Reshaping a nanobody against a GIY-YIG nuclease family protein

The surface this nanobody covers is a patchwork of strands, short stretches of helix and loops from near both ends of the target's chain. The target is a GIY-YIG nuclease family protein from Gammaproteobacteria, possibly just one domain of it. Every structure and outcome here is computed, and none comes from an experiment.

Target sequence: MNHQNTPAATPWYVYMVRCCDDSLYTGITSDPVRRARQHNGDLVNGARYTRVRRPVTLVFVEAAVNRSAAAKREHAIKSMSRNRKESLVQQSHEVNQLQASANNH

Starting nanobody: EVQLVESGGGVVQPGGSLRLSCAASGSIAGFIILAWYRQAPGKQRELVALIRSSGSTDSADSVKGRFTISRVNAKDTVYLQMNSLRPEDTALYYCYMFRIRRLEQYHYWGQGTLVTVSS

Folding the sequences together gives this model.
Amino acid sequence: MNHQNTPAATPWYVYMVRCCDDSLYTGITSDPVRRARQHNGDLVNGARYTRVRRPVTLVFVEAAVNRSAAAKREHAIKSMSRNRKESLVQQSHEVNQLQASANNH
Amino acid sequence: EVQLVESGGGVVQPGGSLRLSCAASGSIAGFIILAWYRQAPGKQRELVALIRSSGSTDSADSVKGRFTISRVNAKDTVYLQMNSLRPEDTALYYCYMFRIRRLEQYHYWGQGTLVTVSS
């Protein structure tokens, strides 16, 4: 775990990655960027689903107060229609600037 | 580099109120979360309340209904309104901000402001 002034109880996040086949994979993590690298094979311990669908792009990140809250939100997101998930992705892009090409300034 | 400076801490009696402020040296627009943490002596630092970029908020069960987080982007400032304070709320309170840009993660912490609730 991160030791750089980070408190022991850092937020948990629900995230989505978009796979090469345009599918969306939802998970939870305490470290969204590291988790996306794991999914892409830049680091070990990815997931079977994303391994065969690389490259993947981190497209959604949302904070939760703890792991349990993140897990509940993950379940809720997984139950959403594709259109609803895409709305979350769009809102996240507008404010979080997750993709590198949006911030060359 | 964003620097965070908290203010508004102090000594209050049980049942009292305080408002904490966290002034940022740069824009707070575009952060994934803005949050307040606290650390009591001998305890781990714990998340108190957060506000997401969407504007939605959440808080720890121990403060739910008593503490409200808010922000004013034009002032680059985050607030924590603390009502119905109890002795167990005594702690050093830290402002925290987090963003991801170009696949890099940035964590910003303030130095903390002390809140003491004593009878």
């Amino acid at each position: 775990m991160n030791h750089q002034n980070t408190p022991a109880a850092t937020p948990w996040y629900v995230y989505m990655v978009r796979c090469c086949d345009d599918s969306l994979y939802t998970g939870i993590t305490s470290d969204p960027v590291r988790r996306a690298r794991q999914h892409n094979g830049d680091l070990v311990n990815g997931a079977r689903y994303t391994r065969v669908r690389r490259p993947v792009t981190l497209v959604f990140v949302e904070a939760a107060v703890n792991r349990s809250a993140a897990a509940k939100r993950e379940h809720a997101i997984k139950s959403m229609s594709r259109n609803r998930k895409e709305s979350l992705v769009q809102q996240s892009h507008e404010v979080n600037q997750l993709q590198a090409s949006a911030n060359n300034h | 580099e964003v620097q965070l400076v908290e203010s508004g801490g102090g000594v209050v009696q049980p049942g009292g109120s305080l408002r904490l402020s966290c002034a940022a040296s740069g824009s707070i627009a575009g952060f994934i979360i803005l949050a307040w943490y606290r650390q009591a002596p001998g305890k781990q630092r714990e998340l108190v309340a957060l506000i997401r970029s969407s504007g939605s908020t959440d808080s720890a069960d121990s403060v739910k209904g008593r503490f409200t987080i808010s922000r004013v982007n034009a002032k680059d400032t985050v607030y924590l309104q603390m009502n119905s304070l109890r002795p167990e709320d005594t702690a050093l309170y830290y402002c925290y901000m987090f963003r991801i840009r170009r696949l890099e993660q940035y964590h910003y912490w303030g130095q903390g402001t002390l809140v003491t609730v004593s009878s």

Residues are numbered sequentially along each chain, not by an antibody scheme. Each trial makes replacements in the template, the best nanobody so far, and is compared with it.

1. In what direction, if any, would R101Y and R102K move binding? In the binder's CDR3 loop, Arg101 grazes target Gln97 and Arg102 rests against target Ala100. Result: Predicted binding stays about level, and the template is unchanged. Tyr101 still only grazes Gln97, while Lys102 and binder Leu103 meet target Gln99. Trading one long, positive side chain for another at 102 seems to matter little.

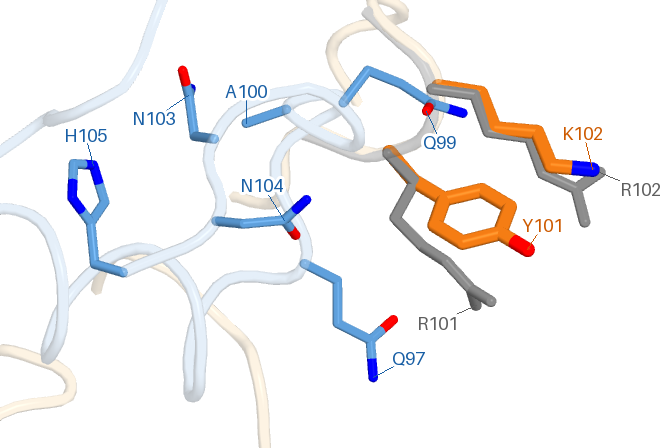
R101Y and R102K near target Gln97, Gln99 and Ala100, with old side chains gray, new ones orange and target residues blue. Throughout, dashed lines are the polar contacts of just the one model drawn; only those that persist from model to model count as bonds in the text.

2. How would G30R, D58E and L103N affect complex formation? Gly30 in CDR1 brushes target Val95 and Asn96, Asp58 in CDR2 lies against target Val65, and Leu103 skims target Val33 and Leu98. Result: Complex formation is predicted to be disfavoured. Arg30 hydrogen-bonds to the backbone of target Glu94, Glu58 keeps Val65, and Asn103 skims only Val33. A polar amide may suit those greasy neighbours poorly, outweighing the new bond.

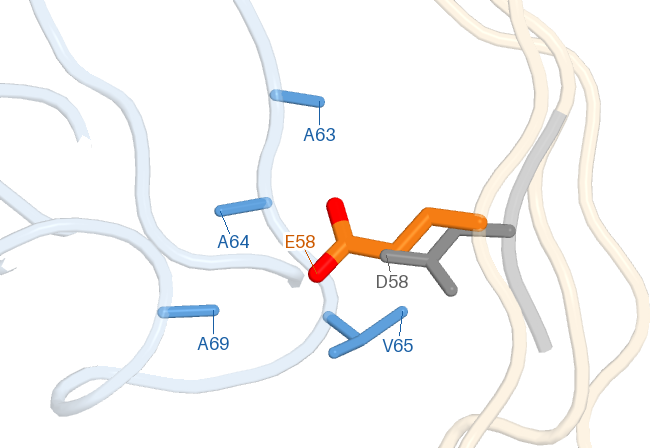
D58E beside target Ala63, Ala64 and Val65.

3. Suppose we swap in G30N, I33T and I100S. Is that an upgrade? Gly30 is at the fringe, Ile33 in CDR1 contacts target Pro11 and Ala63, and Ile100 in CDR3 nestles against target Pro32, Val33 and Leu98. Result: No, a predicted downgrade. The binder shifts, with Asn30 grazing target Gln97, Thr33 hydrogen-bonding to target Tyr13, and Ser100 making a backbone hydrogen bond to target Ser101. These polar links probably cannot repay the lost hydrophobic packing.

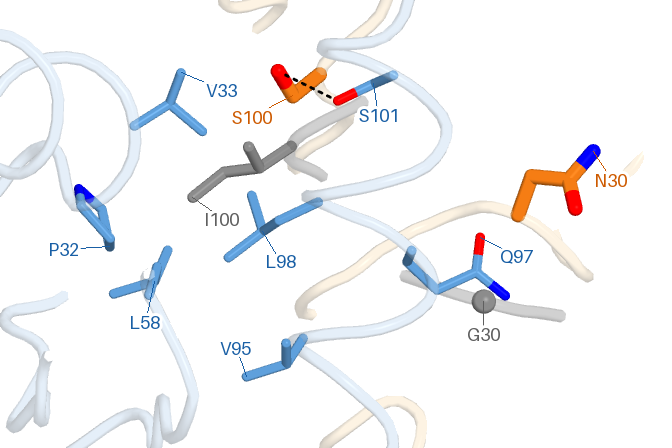
I100S and G30N among target Pro32, Val33, Gln97, Leu98 and Ser101.

4. Up, down or flat: binding after F31I, F98L and L103I? Phe31 in CDR1 brushes target Asn96, Phe98 in CDR3 leans on target Tyr13, and Leu103 skims target Val33 and Leu98. Result: Sharply down, in the prediction. No reliable binding arrangement emerges, so there are no new contacts to read. All three positions stay hydrophobic, which suggests that shape matters too, perhaps the ring facing Tyr13.

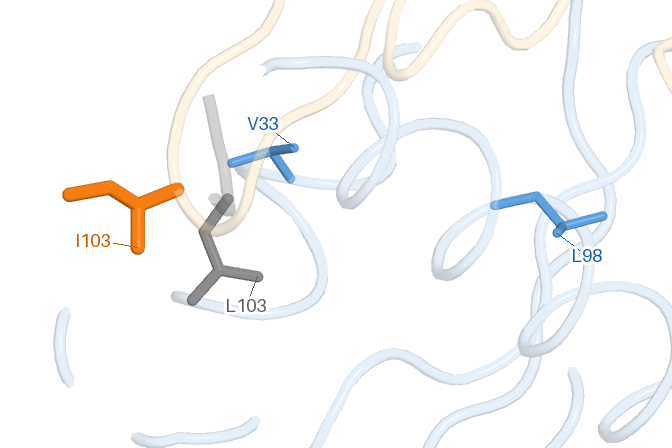
L103I near target Val33 and Leu98.

5. Which way, if any, would T57G, R99M and R102N move binding? Thr57 in CDR2 and Arg99 in CDR3 have no lasting target contact, while Arg102 rests against target Ala100. Result: Upward, by prediction, and this becomes the template. Gly57 and Met99 make no lasting contact either, and Asn102 skims target Leu98, Ala100 and Ser101. Binder Ile32 gains target Tyr13, and binder Phe98 gains target Pro32. The benefit may be indirect, with the loops settling more snugly.

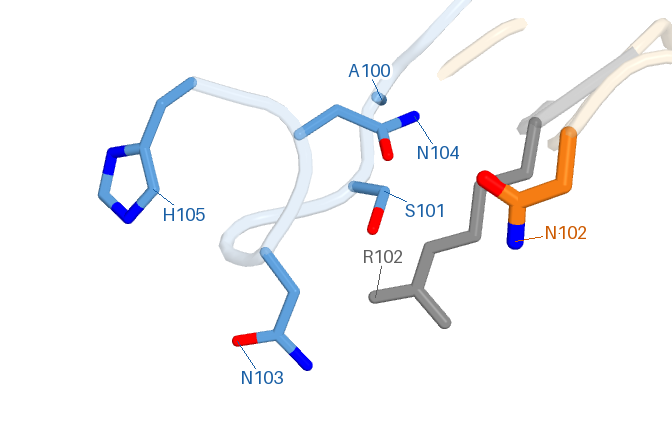
R102N beside target Ala100 and Ser101.

6. What would L50M, S59V and Y96K do to complex formation? In CDR2, Leu50 covers target Ala63, Ala64 and Val65, and Ser59 grazes Val65. Tyr96 in CDR3 brushes target Pro11 and Tyr13. Result: The complex is predicted to be less favoured. Met50 and Val59 keep the old partners, but Lys96 has none. The binder moves, and its Ile100 loses target Leu98. A charged chain may be a poor substitute for a ring here.

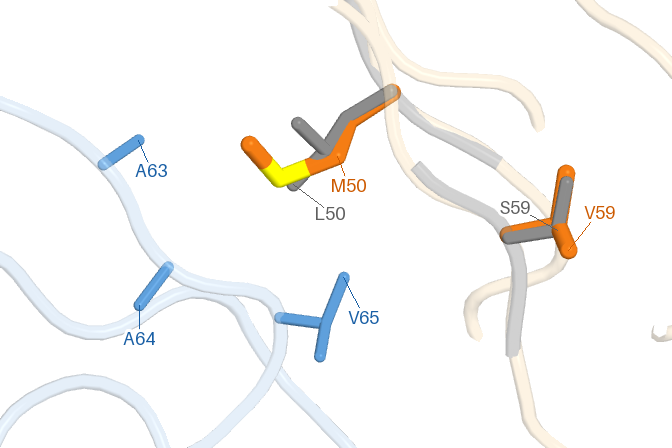
L50M and S59V by target Ala63, Ala64 and Val65, with the old binder overlaid on the new pose.

7. Would swapping in G30I, S54N and Y106M be an upgrade? Gly30 skims target Asn96 and Gln97, Ser54 in CDR2 grazes target Val95, and Tyr106 in CDR3 has no regular partner. Result: No, the model predicts a downgrade. Ile30 merely grazes Val95, the other two make no lasting contact, and the Tyr13 and Pro32 contacts gained in trial 5 disappear. Possibly CDR1 needs the backbone freedom of glycine.

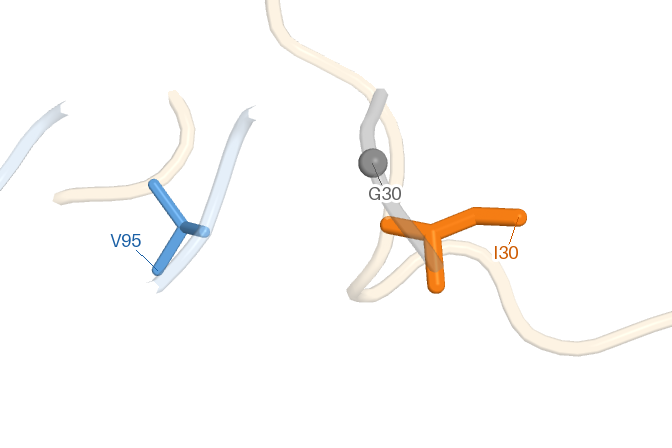
G30I near target Val95, with the old binder overlaid on the new pose.

8. Up, down or flat after I32Y and Q105W? Ile32 in CDR1 fits against target Tyr13, Val61 and Asn96. Gln105 in CDR3 hydrogen-bonds to target Asp31 and the backbone of target Val33, and also rests on Val33. Result: Predicted binding is far down. The model cannot place the binder with confidence. Large rings probably crowd these sites, and tryptophan cannot reproduce the hydrogen bonding of glutamine's amide.

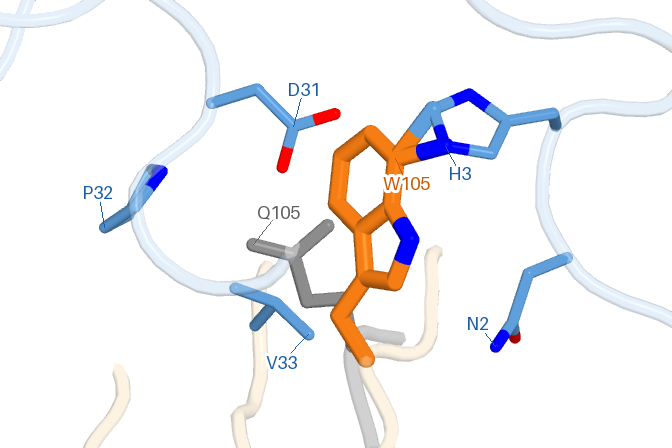
Q105W beside target Asp31, Pro32 and Val33.

9. In what direction, if any, would I33M and M99L move binding? Ile33 now contacts only target Ala63, and Met99 has no stable partner. Result: The prediction moves upward, making this the template. Met33 reaches target Pro11 as well as Ala63, Leu99 remains without a partner, and binder Ile100 adds target Val61. Methionine's longer, flexible chain plausibly spans this nonpolar patch better, though Leu99 may also contribute.

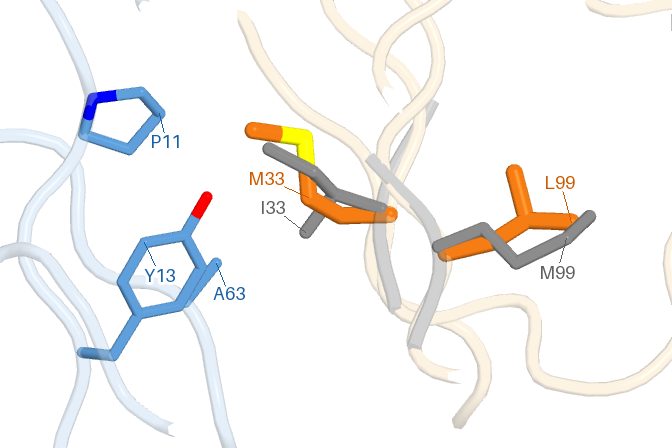
I33M and M99L with target Pro11, Tyr13 and Ala63.

10. How would complex formation respond to D58E and F98N? Asp58 lies against target Val65, and Phe98 against target Tyr13 and Pro32. Result: It is predicted to be disfavoured. Glu58 keeps Val65, while Asn98 trades the ring's packing for a hydrogen bond to Tyr13. Binder Gln105 also loses its bond to the backbone of target Val33. The missing ring is the likelier cause, although D58E is never tested alone.

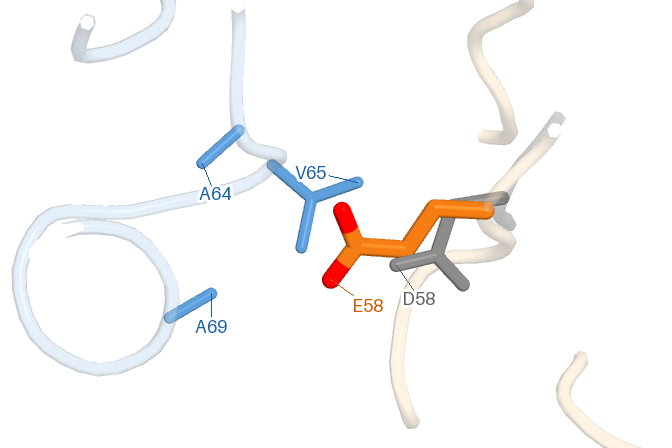
D58E near target Ala64, Val65 and Ala69.

11. Suppose L50M and I100F go in. Is that an upgrade? Leu50 covers target Ala63 through Val65, and Ile100 sits among target Pro32, Val33, Val61 and Leu98. Result: No, a large predicted downgrade. Met50 holds the same partners. Phe100 keeps Val33 and reaches target Leu58, but gives up the other three. A broad, flat ring seems to fit this hydrophobic cluster less well than a compact, branched chain.

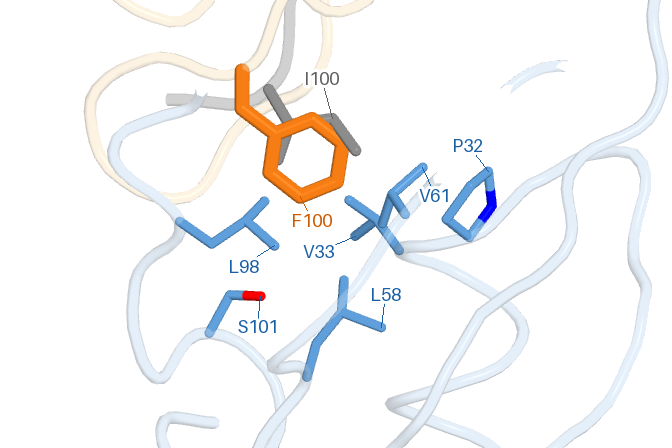
I100F among target Pro32, Val33, Leu58, Val61 and Leu98.

12. Up, down or flat: binding after L50Y and Q105V? Leu50 lies across target Ala63 through Val65, and Gln105 hydrogen-bonds to target Asp31 and the backbone of target Val33. Result: Steeply down, as modelled. No dependable placement of the binder is found. Valine's side chain cannot form hydrogen bonds, and tyrosine may be too bulky against the two alanines. Either could be responsible.

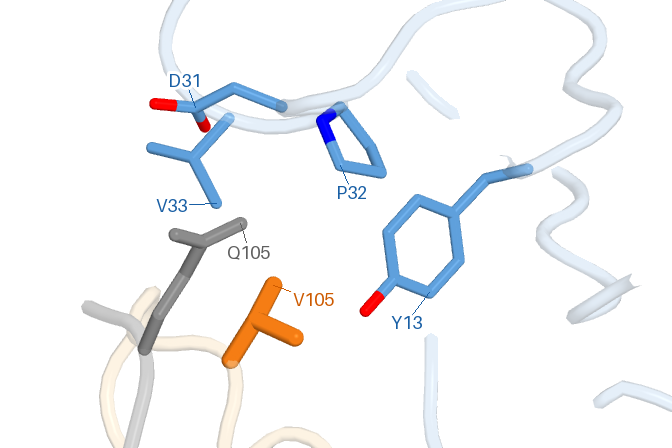
Q105V near target Asp31, Pro32 and Val33.

13. Which way, if any, would S53R, Y96W and L103R move binding? Ser53 in CDR2 touches target Val95, Tyr96 touches target Pro7, and Leu103 skims target Val33 and Leu98. Result: Strongly downward, in the prediction. The complex is too uncertain for its contacts to explain this. All three side chains grow and two bring charge toward nonpolar neighbours, so crowding or poorly solvated charge is plausible.

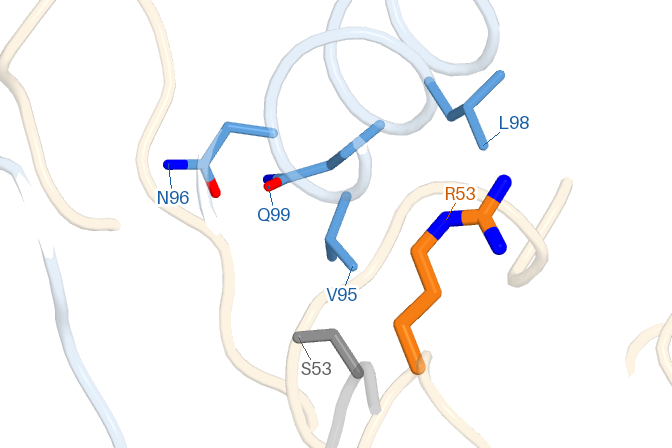
S53R near target Val95, Asn96 and Leu98.

14. What would S56N, R101K and E104R do to complex formation? Ser56 in CDR2, and Arg101 and Glu104 in CDR3, all lack lasting target contacts. Result: Complex formation is predicted to be favoured, and this becomes the template. Asn56 has no partner, Lys101 grazes target Gln97 and Leu98, and Arg104 grazes target Val33. Backbone hydrogen bonds appear from binder Gly30 to target Val95 and binder Asn102 to Gln97, although binder Tyr37 loses target Ala9. The replacements may help by reseating the loops.

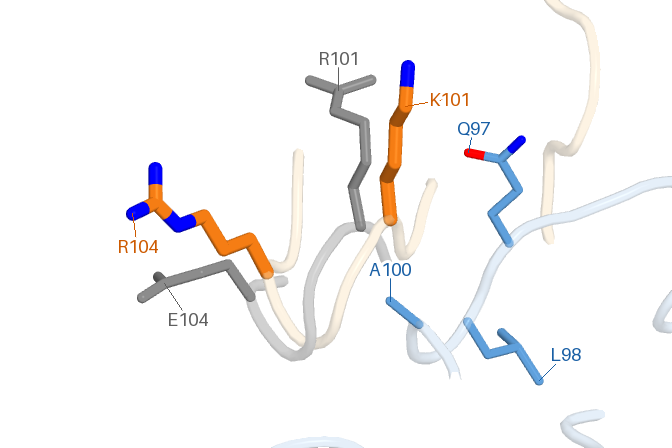
R101K and E104R with target Gln97, Leu98 and Ala100.

15. Would I100Y, N102I and L103M be an upgrade? Ile100 sits in its hydrophobic cluster, and Asn102 hydrogen-bonds to the backbone of target Gln97, Leu98 and Ala100. Leu103 now rests on target Leu58 and Gln99 and shares a backbone bond with Leu98. Result: No, a severe predicted downgrade. The binder shifts, Ile102 loses contact, and Met103 only grazes target Val33. Tyr100 touches Val33 and Leu58, as phenylalanine did, again suggesting that a ring fits badly.

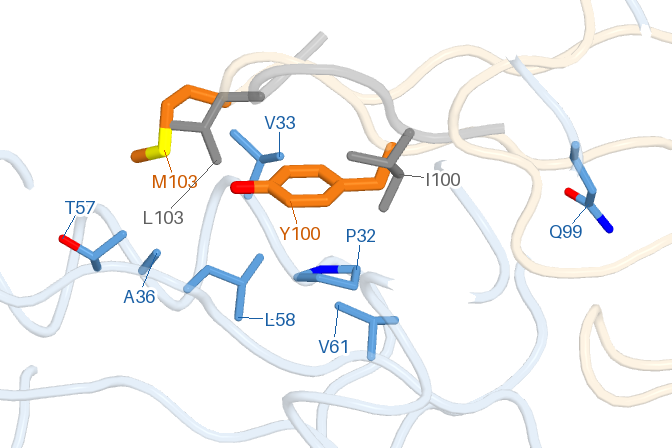
I100Y and L103M among target Pro32, Val33, Leu58, Val61 and Gln99.

16. Up, down or flat after F98L and I100G? Phe98 leans on target Tyr13, and Ile100 contacts target Pro32, Val33, Val61 and Leu98. Result: Far down, by prediction. Binder Leu98 only brushes Tyr13, and Gly100 only brushes target Ser101. The nanobody moves, and its Ile32 loses Tyr13 and Val61. Shrinking both side chains probably hollows out the hydrophobic centre of the interface.

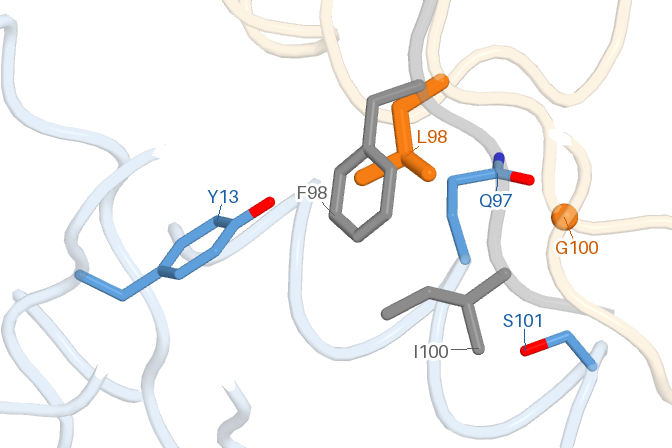
I100G and F98L near target Tyr13, Gln97 and Ser101, with the old binder overlaid on the new pose.

17. In what direction, if any, would L103D, R104H and Q105N move binding? Leu103 engages target Leu58, Leu98 and Gln99, Arg104 grazes target Val33, and Gln105 hydrogen-bonds to target Asp31 and the Val33 backbone. Result: Predicted binding moves downward. Asp103 and His104 only skim Val33. Asn105 keeps the Asp31 bond and still rests on Val33, but misses its backbone. Asparagine may be too short, and aspartate is probably unwelcome beside leucines.

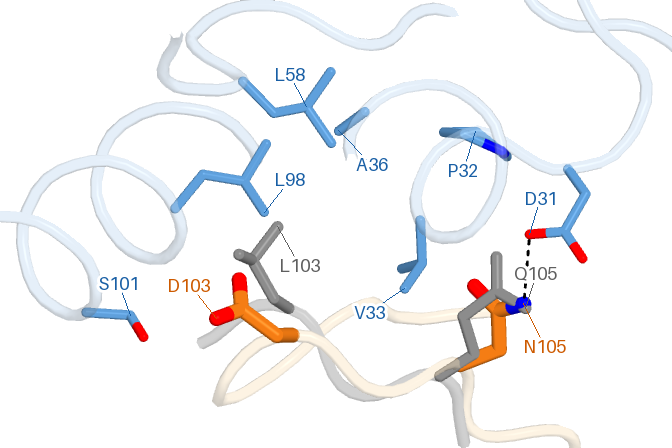
L103D and Q105N with target Asp31, Val33, Leu58 and Leu98.

The best design is the template from trial 14, predicted to bind far better than the start and with a confidently modelled interface. It carries I33M, S56N, T57G, R99L, R101K, R102N and E104R.

Final nanobody: EVQLVESGGGVVQPGGSLRLSCAASGSIAGFIMLAWYRQAPGKQRELVALIRSSGNGDSADSVKGRFTISRVNAKDTVYLQMNSLRPEDTALYYCYMFLIKNLRQYHYWGQGTLVTVSS

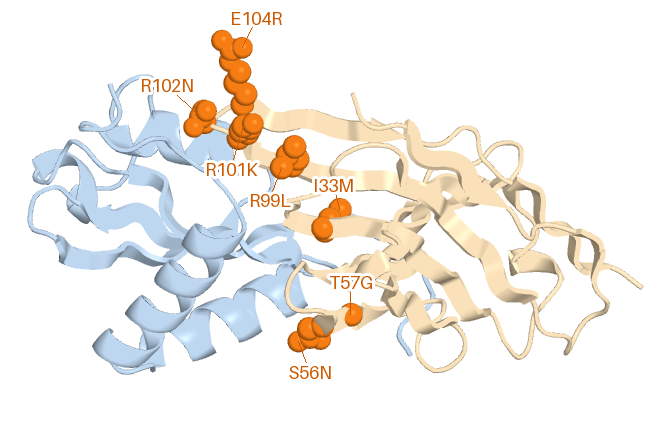
The final complex, with the target pale blue, the binder pale orange and side chains that differ from the start as orange spheres.

What does this target want? Every trial combines replacements, so preferences at single positions are inferences. The predictions favour a closely fitted hydrophobic centre: branched Ile100 among target Pro32, Val33, Val61 and Leu98, aromatic Phe98 against target Tyr13, and Ile32 against Tyr13 and Val61. Around it, flexible Met33 spans target Pro11 and Ala63, Leu50 covers target Ala63 through Val65, and Leu103 meets target Leu58. Framework Leu47 adds packing against target Ala9 through Pro11 and Val65.

The favoured polar contacts largely involve the target's backbone. Binder Gly30 pairs with Val95, Arg52 with Ala63, and Asn102 with Gln97, Leu98 and Ala100. Gln105 supplies an amide long enough to reach both target Asp31 and the Val33 backbone.

The predictions argue against new rings at binder positions 32, 50, 100 and 105, small or polar residues at 98 and 100, and giving up Gly30 or Leu103. They favour keeping that core while exploring nearby loop positions, where replacements with little contact of their own accompany a better modelled fit.